# Side-chain swaps in a nanobody against a Lysobacter DUF721 protein

The starting design is a 124-residue nanobody (VHH) set against a helix and neighbouring strands of a DUF721 domain-containing protein from Lysobacter. All structures and binding outcomes here are computational estimates, and none has been measured.

Target sequence: MEEHVEWFHFTLCRDQSVGPIELRRIWMEASGTTNISVGRDHRAMLGKRAVVYSLRASPRLANLHAIEARLRFLLAQARLNSVLTVVTH

Starting nanobody: EVQLVESGGGVVQPGGSLRLSCAASGFTLSDYDLYWYRQAAGIERELIASIGTGGSTDYVDSVKGRFTISRDNSENTMYLQMNSLRAEDTGLYYCAAEDVNREHDNFGDGPQYWGQGTLVTVSS

Backbone model:
């Protein structure tokens, strides 16, 4: 079973978006694995619709502190103004 | 009733061009993110190009500058213009659509609608 779980999710400022191919590239580089997937949710937040990007991988993903640091760096390098949430299990 | 149908595949020499079409019936494409996937023999299906409802495009590095995804909502059709084709572009090409208004989607990992595929063969 190759079930993926969410490890991070983030939002971008209202004027920004990211495509699925660039998002996968960023996530693969941050996580150090090609065994990943991504998702996108449309949810209401404080009276506004928000797009939330989900970053998913094996439940056995390790080195989460290092991955988070690299993820924040890559998002900033791509000029994506993000609010990143770490999902704990 | 609901279908995506690809067309335009065929045999072409290296350096040649093809234009793939993906026509939707039974639903309208305007509220959907649209995708082209490619599957070469022995390899898992790969997302190669996407176009959002607002027209923003995204490509894998191996096709950037050679392939152009486009959409024509008035004709309920998506296209993939493929130029400078190479042998490694050989494969079965699928179009797919994902509703952007769903509360949760898989963002290209699980589109709701898929075509049957059109074969592209690049060989001399």
């Amino acid at each position: 079973m190759e079930e993926h779980v969410e490890w991070f999710h983030f939002t971008l400022c209202r004027d920004q978006s990211v495509g699925p191919i660039e998002l996968r590239r960023i996530w693969m580089e941050a996580s150090g694995t090609t065994n990943i997937s991504v998702g996108r949710d449309h949810r209401a937040m404080l009276g506004k619709r928000a797009v939330v990007y989900s970053l998913r991988a094996s439940p056995r993903l390790a080195n989460l502190h290092a991955i988070e640091a690299r993820l924040r760096f890559l998002l900033a390098q791509a000029r994506l103004n993000s609010v990143l949430t770490v999902v704990t299990h | 009733e609901v279908q995506l149908v690809e067309s335009g595949g065929g045999v072409v020499q290296p350096g040649g061009s093809l234009r793939l079409s993906c026509a939707a019936s039974g639903f309208t494409l305007s509220d959907y993110d649209l995708y082209w996937y490619r599957q070469a023999a022995g390899i898992e299906r790969e997302l190669i190009a996407s176009i959002g409802t607002g027209g923003s495009t995204d490509y894998v590095d191996s096709v950037k500058g050679r392939f152009t995804i486009s959409r024509d909502n008035s004709e309920n059709t998506m296209y993939l213009q493929m130029n400078s084709l190479r042998a490694e572009d050989t494969g079965l090409y699928y179009c797919a659509a994902e509703d952007v208004n769903r509360e949760h989607d898989n963002f290209g990992d699980g589109p709701q609608y898929w075509g049957q595929g059109t074969l592209v063969t690049v060989s001399s």

Numbering is sequential along each chain, without an antibody scheme. On one side, binder Leu47, Ser50, Asp58 and Val60 gather around target Pro20 and Ile21, where the helix begins. On the other, the binder's CDR3 loop follows the target strand from Gly39 to His42, placing its Phe107 between strand and helix. Binder Asp33 and Asp105 form salt bridges with target Arg40, and binder Asp109 forms one with target Arg24.

Each round changes the best design so far, the incumbent, and is compared with it. All swaps are in the binder.

## Round 1: Val100Gly

Val100Gly scores above the start and becomes the incumbent. In CDR3, the valine hydrogen-bonds through its backbone to target His42, whereas glycine only grazes that residue. The contacts do not explain the gain, though glycine's flexibility may let the loop settle more comfortably.

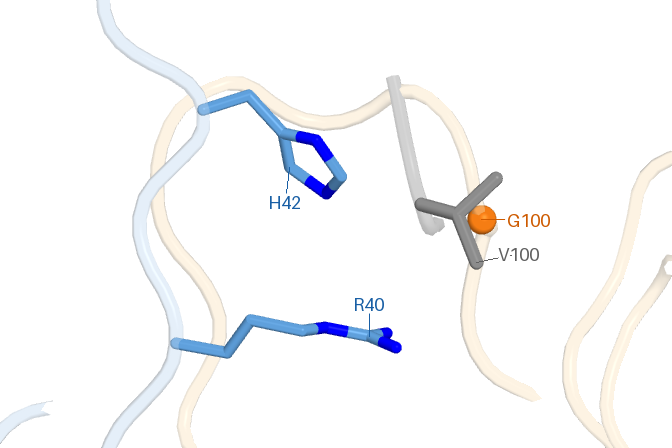
Val100Gly beside target Arg40 and His42, with the old side chain gray, the new residue orange and target residues blue. In every panel, a dashed line is a polar contact in that particular model; some don't hold up in repeat predictions, and the text doesn't count them.

## Round 2: Asp33Glu and Phe107Val

With Asp33Glu and Phe107Val, the design scores far below the incumbent. Binder Asp33, in CDR1, pairs with target Arg40, while the Phe107 ring lies against a patch that includes target Pro20, Leu23, Val38 and Tyr53. The variant has no reliable predicted placement. Valine may be too small for that patch, but the two swaps cannot be separated here.

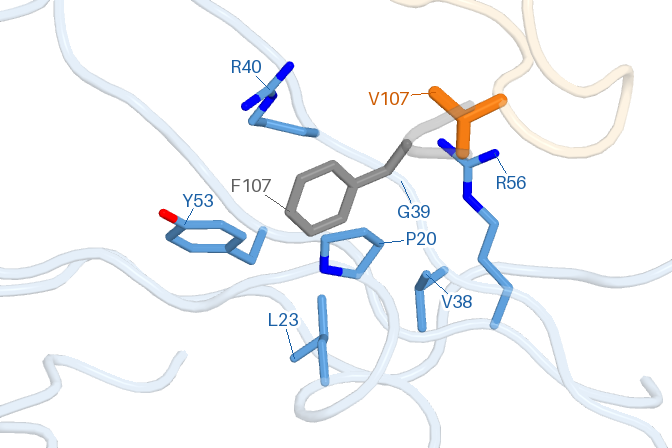
Phe107Val overlaid on the earlier pose, among target Pro20, Leu23, Val38 and Tyr53.

## Round 3: His104Phe

His104Phe makes the nanobody far less likely to bind, by the model. This CDR3 histidine rests against target Asp41 and hydrogen-bonds to it; with phenylalanine, no dependable complex emerges. The new ring has no polar atoms, which plausibly makes it a poor neighbour for a carboxylate.

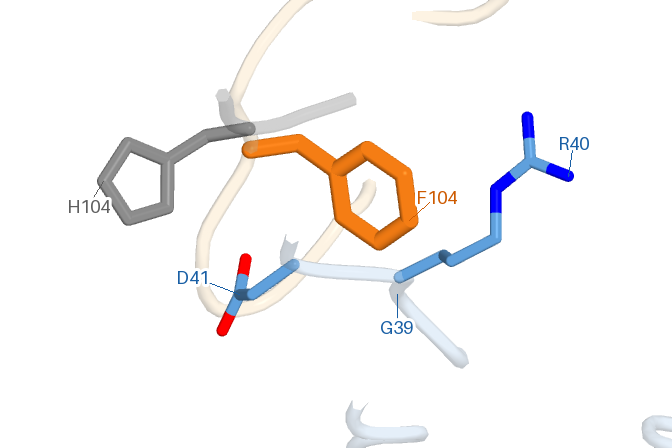
His104Phe overlaid on the earlier pose, near target Gly39, Arg40 and Asp41.

## Round 4: Asp58Ile

Asp58Ile scores far below the incumbent. Binder Asp58, in CDR2, touches target Gly19 and Ile21 and hydrogen-bonds to the backbone of target Ile21 and Glu22. The first turn of a helix exposes backbone NH groups, which aspartate is well suited to cap. Isoleucine's side chain cannot do this, perhaps explaining why the model finds no convincing fit.

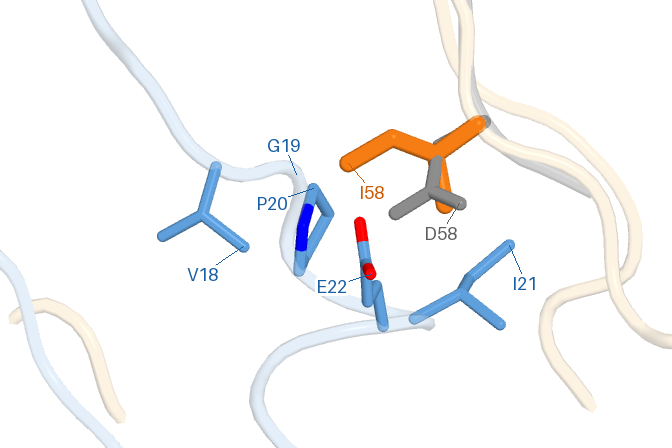
Asp58Ile overlaid on the earlier pose, beside target Val18 through Glu22.

## Round 5: Asp58Val

Asp58Val also leaves the design far less likely to bind, by the model, and its placement is uncertain. Valine is smaller than isoleucine but equally unable to cap the target helix, suggesting that the trouble goes beyond bulk.

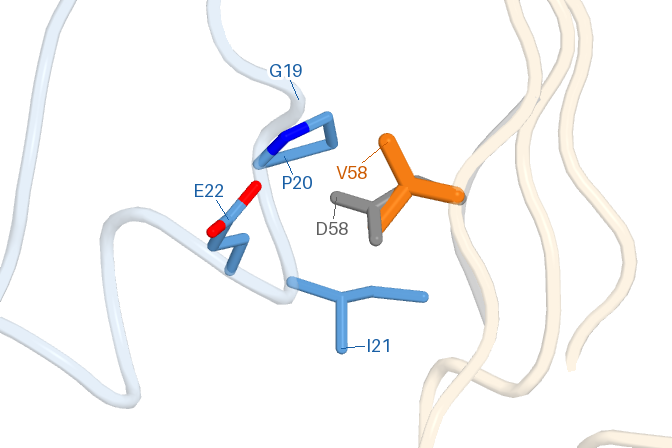
Asp58Val overlaid on the earlier pose, beside target Gly19 through Glu22.

## Round 6: Glu103Ile

The Glu103Ile variant scores far below the incumbent. Binder Glu103, in CDR3, shares a backbone-to-backbone hydrogen bond with target His42. Isoleucine could in principle keep that bond, yet the variant cannot be placed reliably. The contacts leave this unexplained; a branched, hydrophobic side chain may alter the loop's shape.

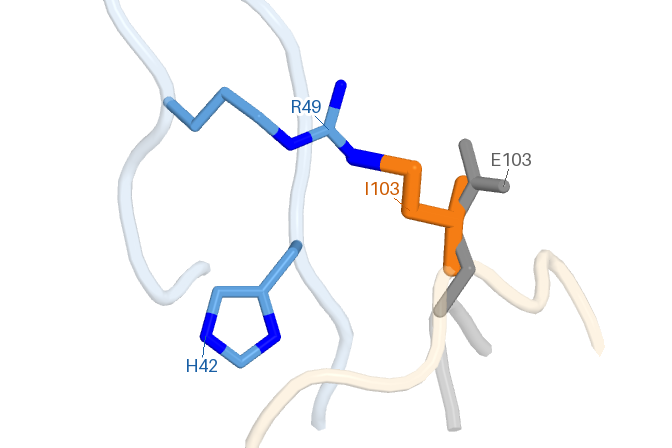
Glu103Ile with target His42 and Arg49.

## Round 7: Asp105Trp and Asp109Lys

Together, Asp105Trp and Asp109Lys score below the incumbent. Both CDR3 salt bridges disappear. The tryptophan leans on target Gly39 and Arg40 without the former backbone bond, and the lysine finds no lasting partner, as might be expected of a positive charge replacing the partner of target Arg24. Binder His104 and Phe107 also lose some contacts. Either swap could be responsible.

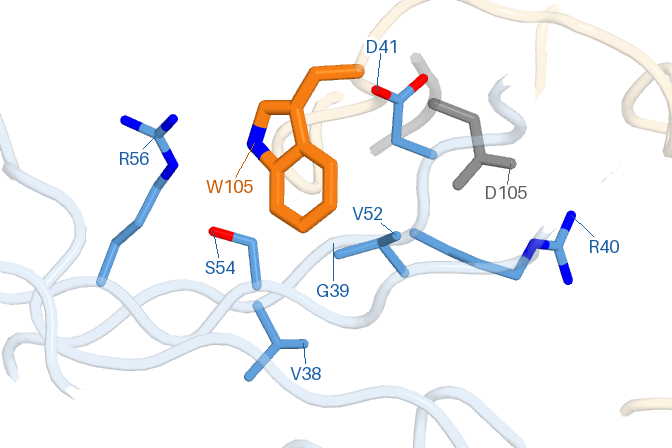
Asp105Trp near target Gly39, Arg40 and Asp41, with the old binder overlaid on the new pose.

## Round 8: Asp58Tyr

Asp58Tyr scores far below the incumbent and yields no trustworthy complex. Tyrosine can hydrogen-bond, but its hydroxyl sits at the end of a large ring, probably too far out to reproduce aspartate's bonds to the backbone of target Ile21 and Glu22.

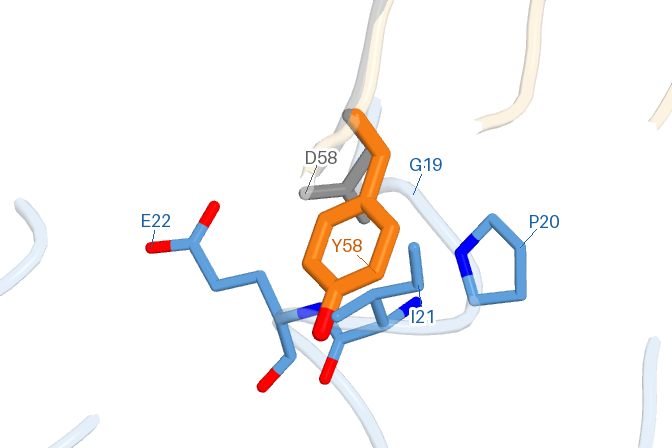
Asp58Tyr overlaid on the earlier pose, beside target Gly19 through Glu22.

## Round 9: Asp33Glu and Gly108Ala

Asp33Glu with Gly108Ala is less likely to bind than the incumbent, by the model. The glutamate keeps the salt bridge to target Arg40 and also presses against it. In CDR3, the glycine only brushes target Arg24, while alanine meets target Pro20. Binder Ser56 gains a hydrogen bond to target Ser17. These added contacts do not account for the decline, which might reflect strain from either swap.

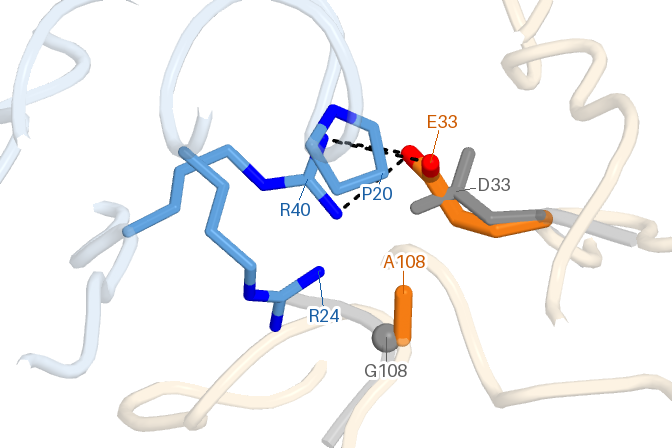
Asp33Glu and Gly108Ala with target Pro20, Arg24 and Arg40.

## Round 10: Asp58Ser

Asp58Ser scores far below the incumbent, with no well-defined binding arrangement. Serine is small and polar, but shorter than aspartate and uncharged. Taken with isoleucine, valine and tyrosine, it suggests that the start of the target helix favors the reach and charge of a carboxylate.

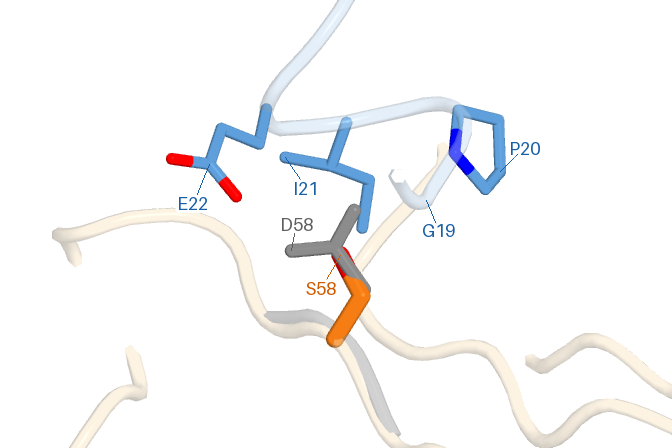
Asp58Ser overlaid on the earlier pose, beside target Gly19 through Glu22.

## Round 11: Gly52Asn and Gly110Asn

The pair Gly52Asn and Gly110Asn scores far above the incumbent, and both are carried forward with Val100Gly. Neither glycine has a consistent target contact. Binder Asn52, in CDR2, now hydrogen-bonds to Ser17 in a target loop, while binder Asn110, in CDR3, remains without a partner.

CDR3 also shifts. Its Gly100 backbone bonds to target Arg40, its Glu103 leaves target His42 for target Asp41, and its His104 lets go of that aspartate. The new bond to the serine is an attractive explanation, but neither asparagine is tested alone.

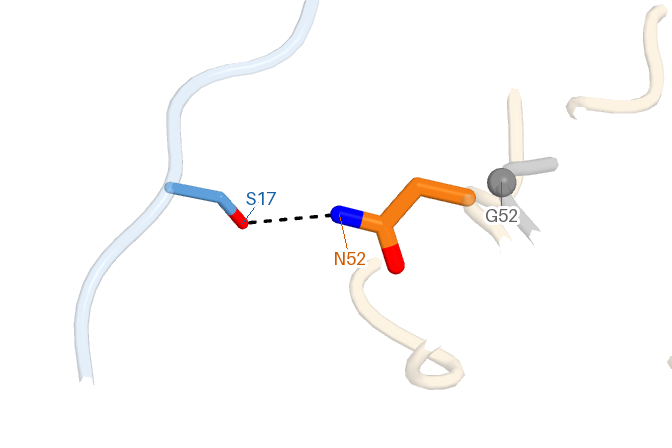
Gly52Asn with target Ser17.

## Round 12: Asp99Asn and Asp109Ser

Combining Asp99Asn and Asp109Ser makes binding far less likely, by the model. In the incumbent, these CDR3 aspartates only skim target Arg40 and Arg24, respectively. The asparagine makes no stable contact, and the serine gains a hydrogen bond to target Arg24. Elsewhere, binder Asn52 and Gly100 lose their bonds to the target. Removing negative charge near two arginines may be costly, although each swap's share is unknown.

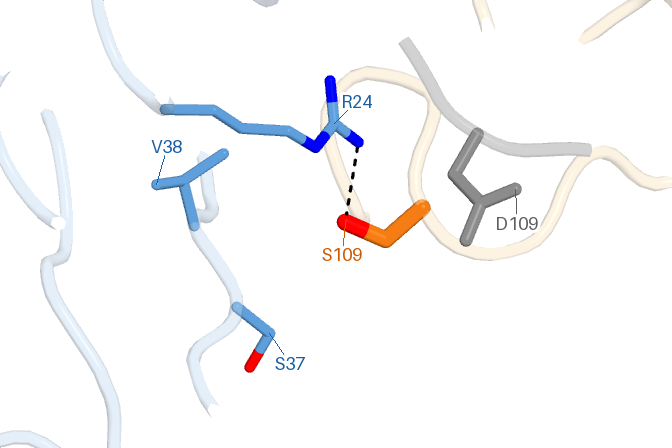
Asp109Ser with target Arg24, Ser37 and Val38.

## Round 13: Asp105Ser

Asp105Ser scores above the incumbent and is kept. Although binder Asp105 pairs with target Arg40 in the starting design, by this stage it sits near the like-charged target Asp41. Serine removes that likely repulsion and makes a backbone-to-backbone bond with target Arg40, in place of one from binder His104. The backbones of binder Arg102 and Glu103 gain bonds to target His42, and that of binder Asn106 to target Arg24. A small, neutral residue seems to help the loop align with the strand.

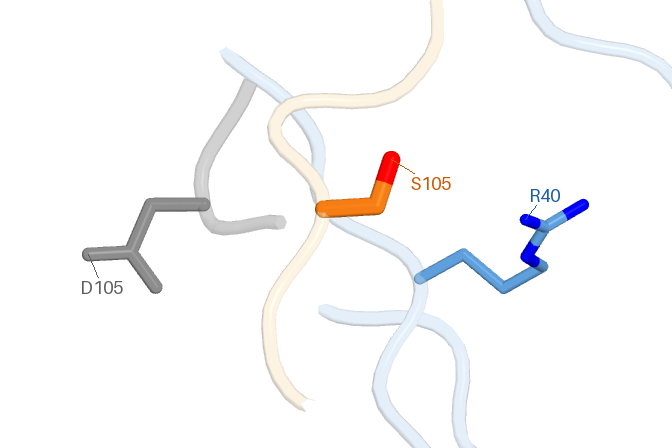
Asp105Ser beside target Arg40, with the old binder overlaid on the new pose.

## Round 14: Tyr35Val

Tyr35Val scores far below the new incumbent. This CDR1 tyrosine makes only glancing contact with target Pro20, and valine makes none that persists. Yet binder Arg102, Glu103 and Ser105 all lose their backbone bonds to the target strand. The tyrosine may therefore act indirectly, supporting the shape of CDR3.

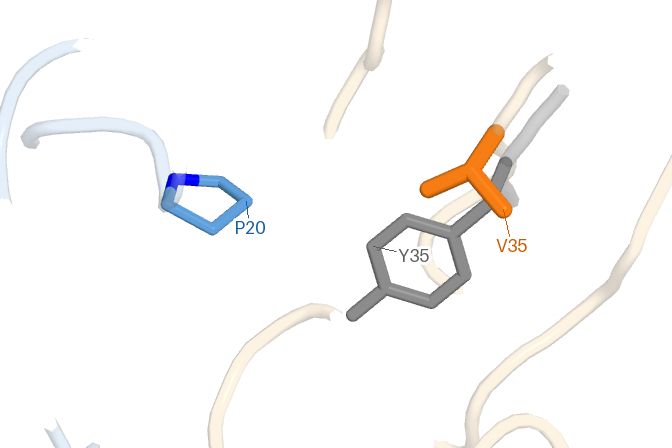
Tyr35Val with target Pro20.

## Round 15: Glu103Trp

With Glu103Trp, the nanobody is far less likely to bind, by the model. Tryptophan lies against target Arg40 and Asp41 but gives up the backbone bond to target His42, and binder Arg102, Ser105 and Asn106 lose backbone bonds too. As with isoleucine, a hydrophobic side chain here may draw the loop out of alignment.

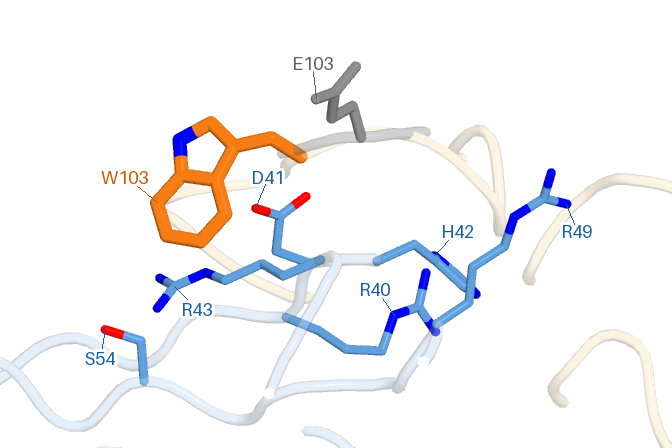
Glu103Trp near target Arg40, Asp41, His42 and Arg49.

## Round 16: Asn106Pro

Asn106Pro scores about level with the incumbent, which stays in place. Proline keeps this CDR3 position's backbone bond to target Arg24 but loses asparagine's hydrogen bond to target Arg56, while binder His104 regains its hold on target Asp41. The lost bond may be dispensable, or the changes may offset each other.

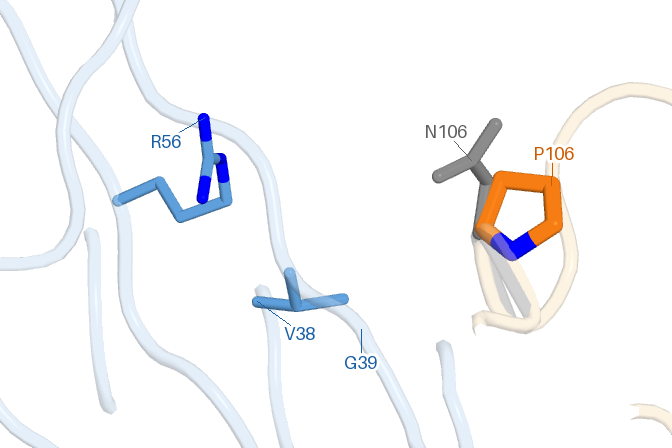
Asn106Pro with target Val38, Gly39 and Arg56.

## Round 17: Phe107Trp

Phe107Trp scores below the incumbent. Tryptophan covers nearly the same patch, losing target Val18 and adding a backbone bond to target Val38. However, binder Arg102 and Glu103 lose their bonds to target His42, and binder Tyr59 loses its bond to target Arg25. The larger ring appears to fit only by displacing other parts of the interface.

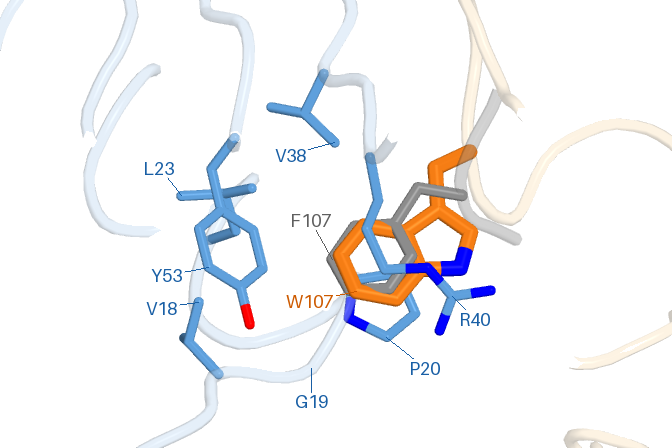
Phe107Trp among target Val18, Pro20, Leu23, Val38 and Tyr53.

## The resulting design

The best design overall comes from round 13 and carries Gly52Asn, Val100Gly, Asp105Ser and Gly110Asn. It scores far above the start, and its interface is predicted with confidence.

Final nanobody: EVQLVESGGGVVQPGGSLRLSCAASGFTLSDYDLYWYRQAAGIERELIASINTGGSTDYVDSVKGRFTISRDNSENTMYLQMNSLRAEDTGLYYCAAEDGNREHSNFGDNPQYWGQGTLVTVSS

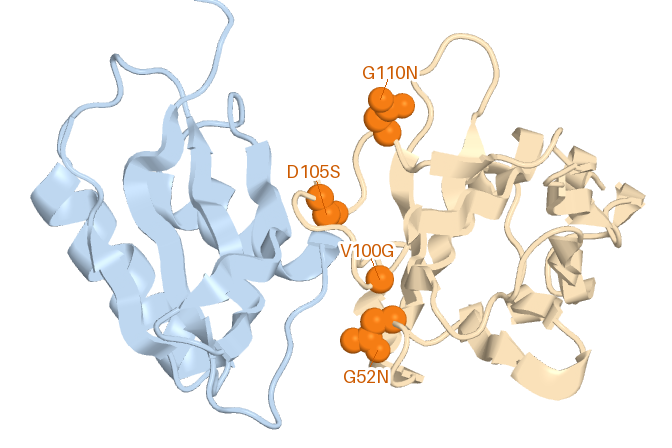
The whole final complex, with the target pale blue, the binder pale orange and the side chains that differ from the start as orange spheres.

## What this target wants from a binder

The predictions favor two anchors. Binder Asp58 caps the target helix at Ile21 and Glu22, and every replacement tried scores far below it. Binder Phe107 fills the patch around target Pro20, Leu23, Val38 and Tyr53, where phenylalanine is preferred to the larger tryptophan.

Along target Arg40 to His42, the model favors a CDR3 that bonds through its backbone, with glycine at binder position 100, glutamate at 103 and a small, neutral serine at 105, probably supported by binder Tyr35. It also favors asparagines at binder positions 52 and 110, taken as a pair, with the first reaching target Ser17. Keeping binder Asp33, Asp99 and Asp109 near the target's arginines looks prudent, though that evidence comes only from paired swaps.

The predictions argue against hydrophobic replacements at binder positions 58, 103 and 104, and against a negative charge at 105 when it sits beside target Asp41. They also warn against adding bulk at the expense of backbone pairing with the target strand.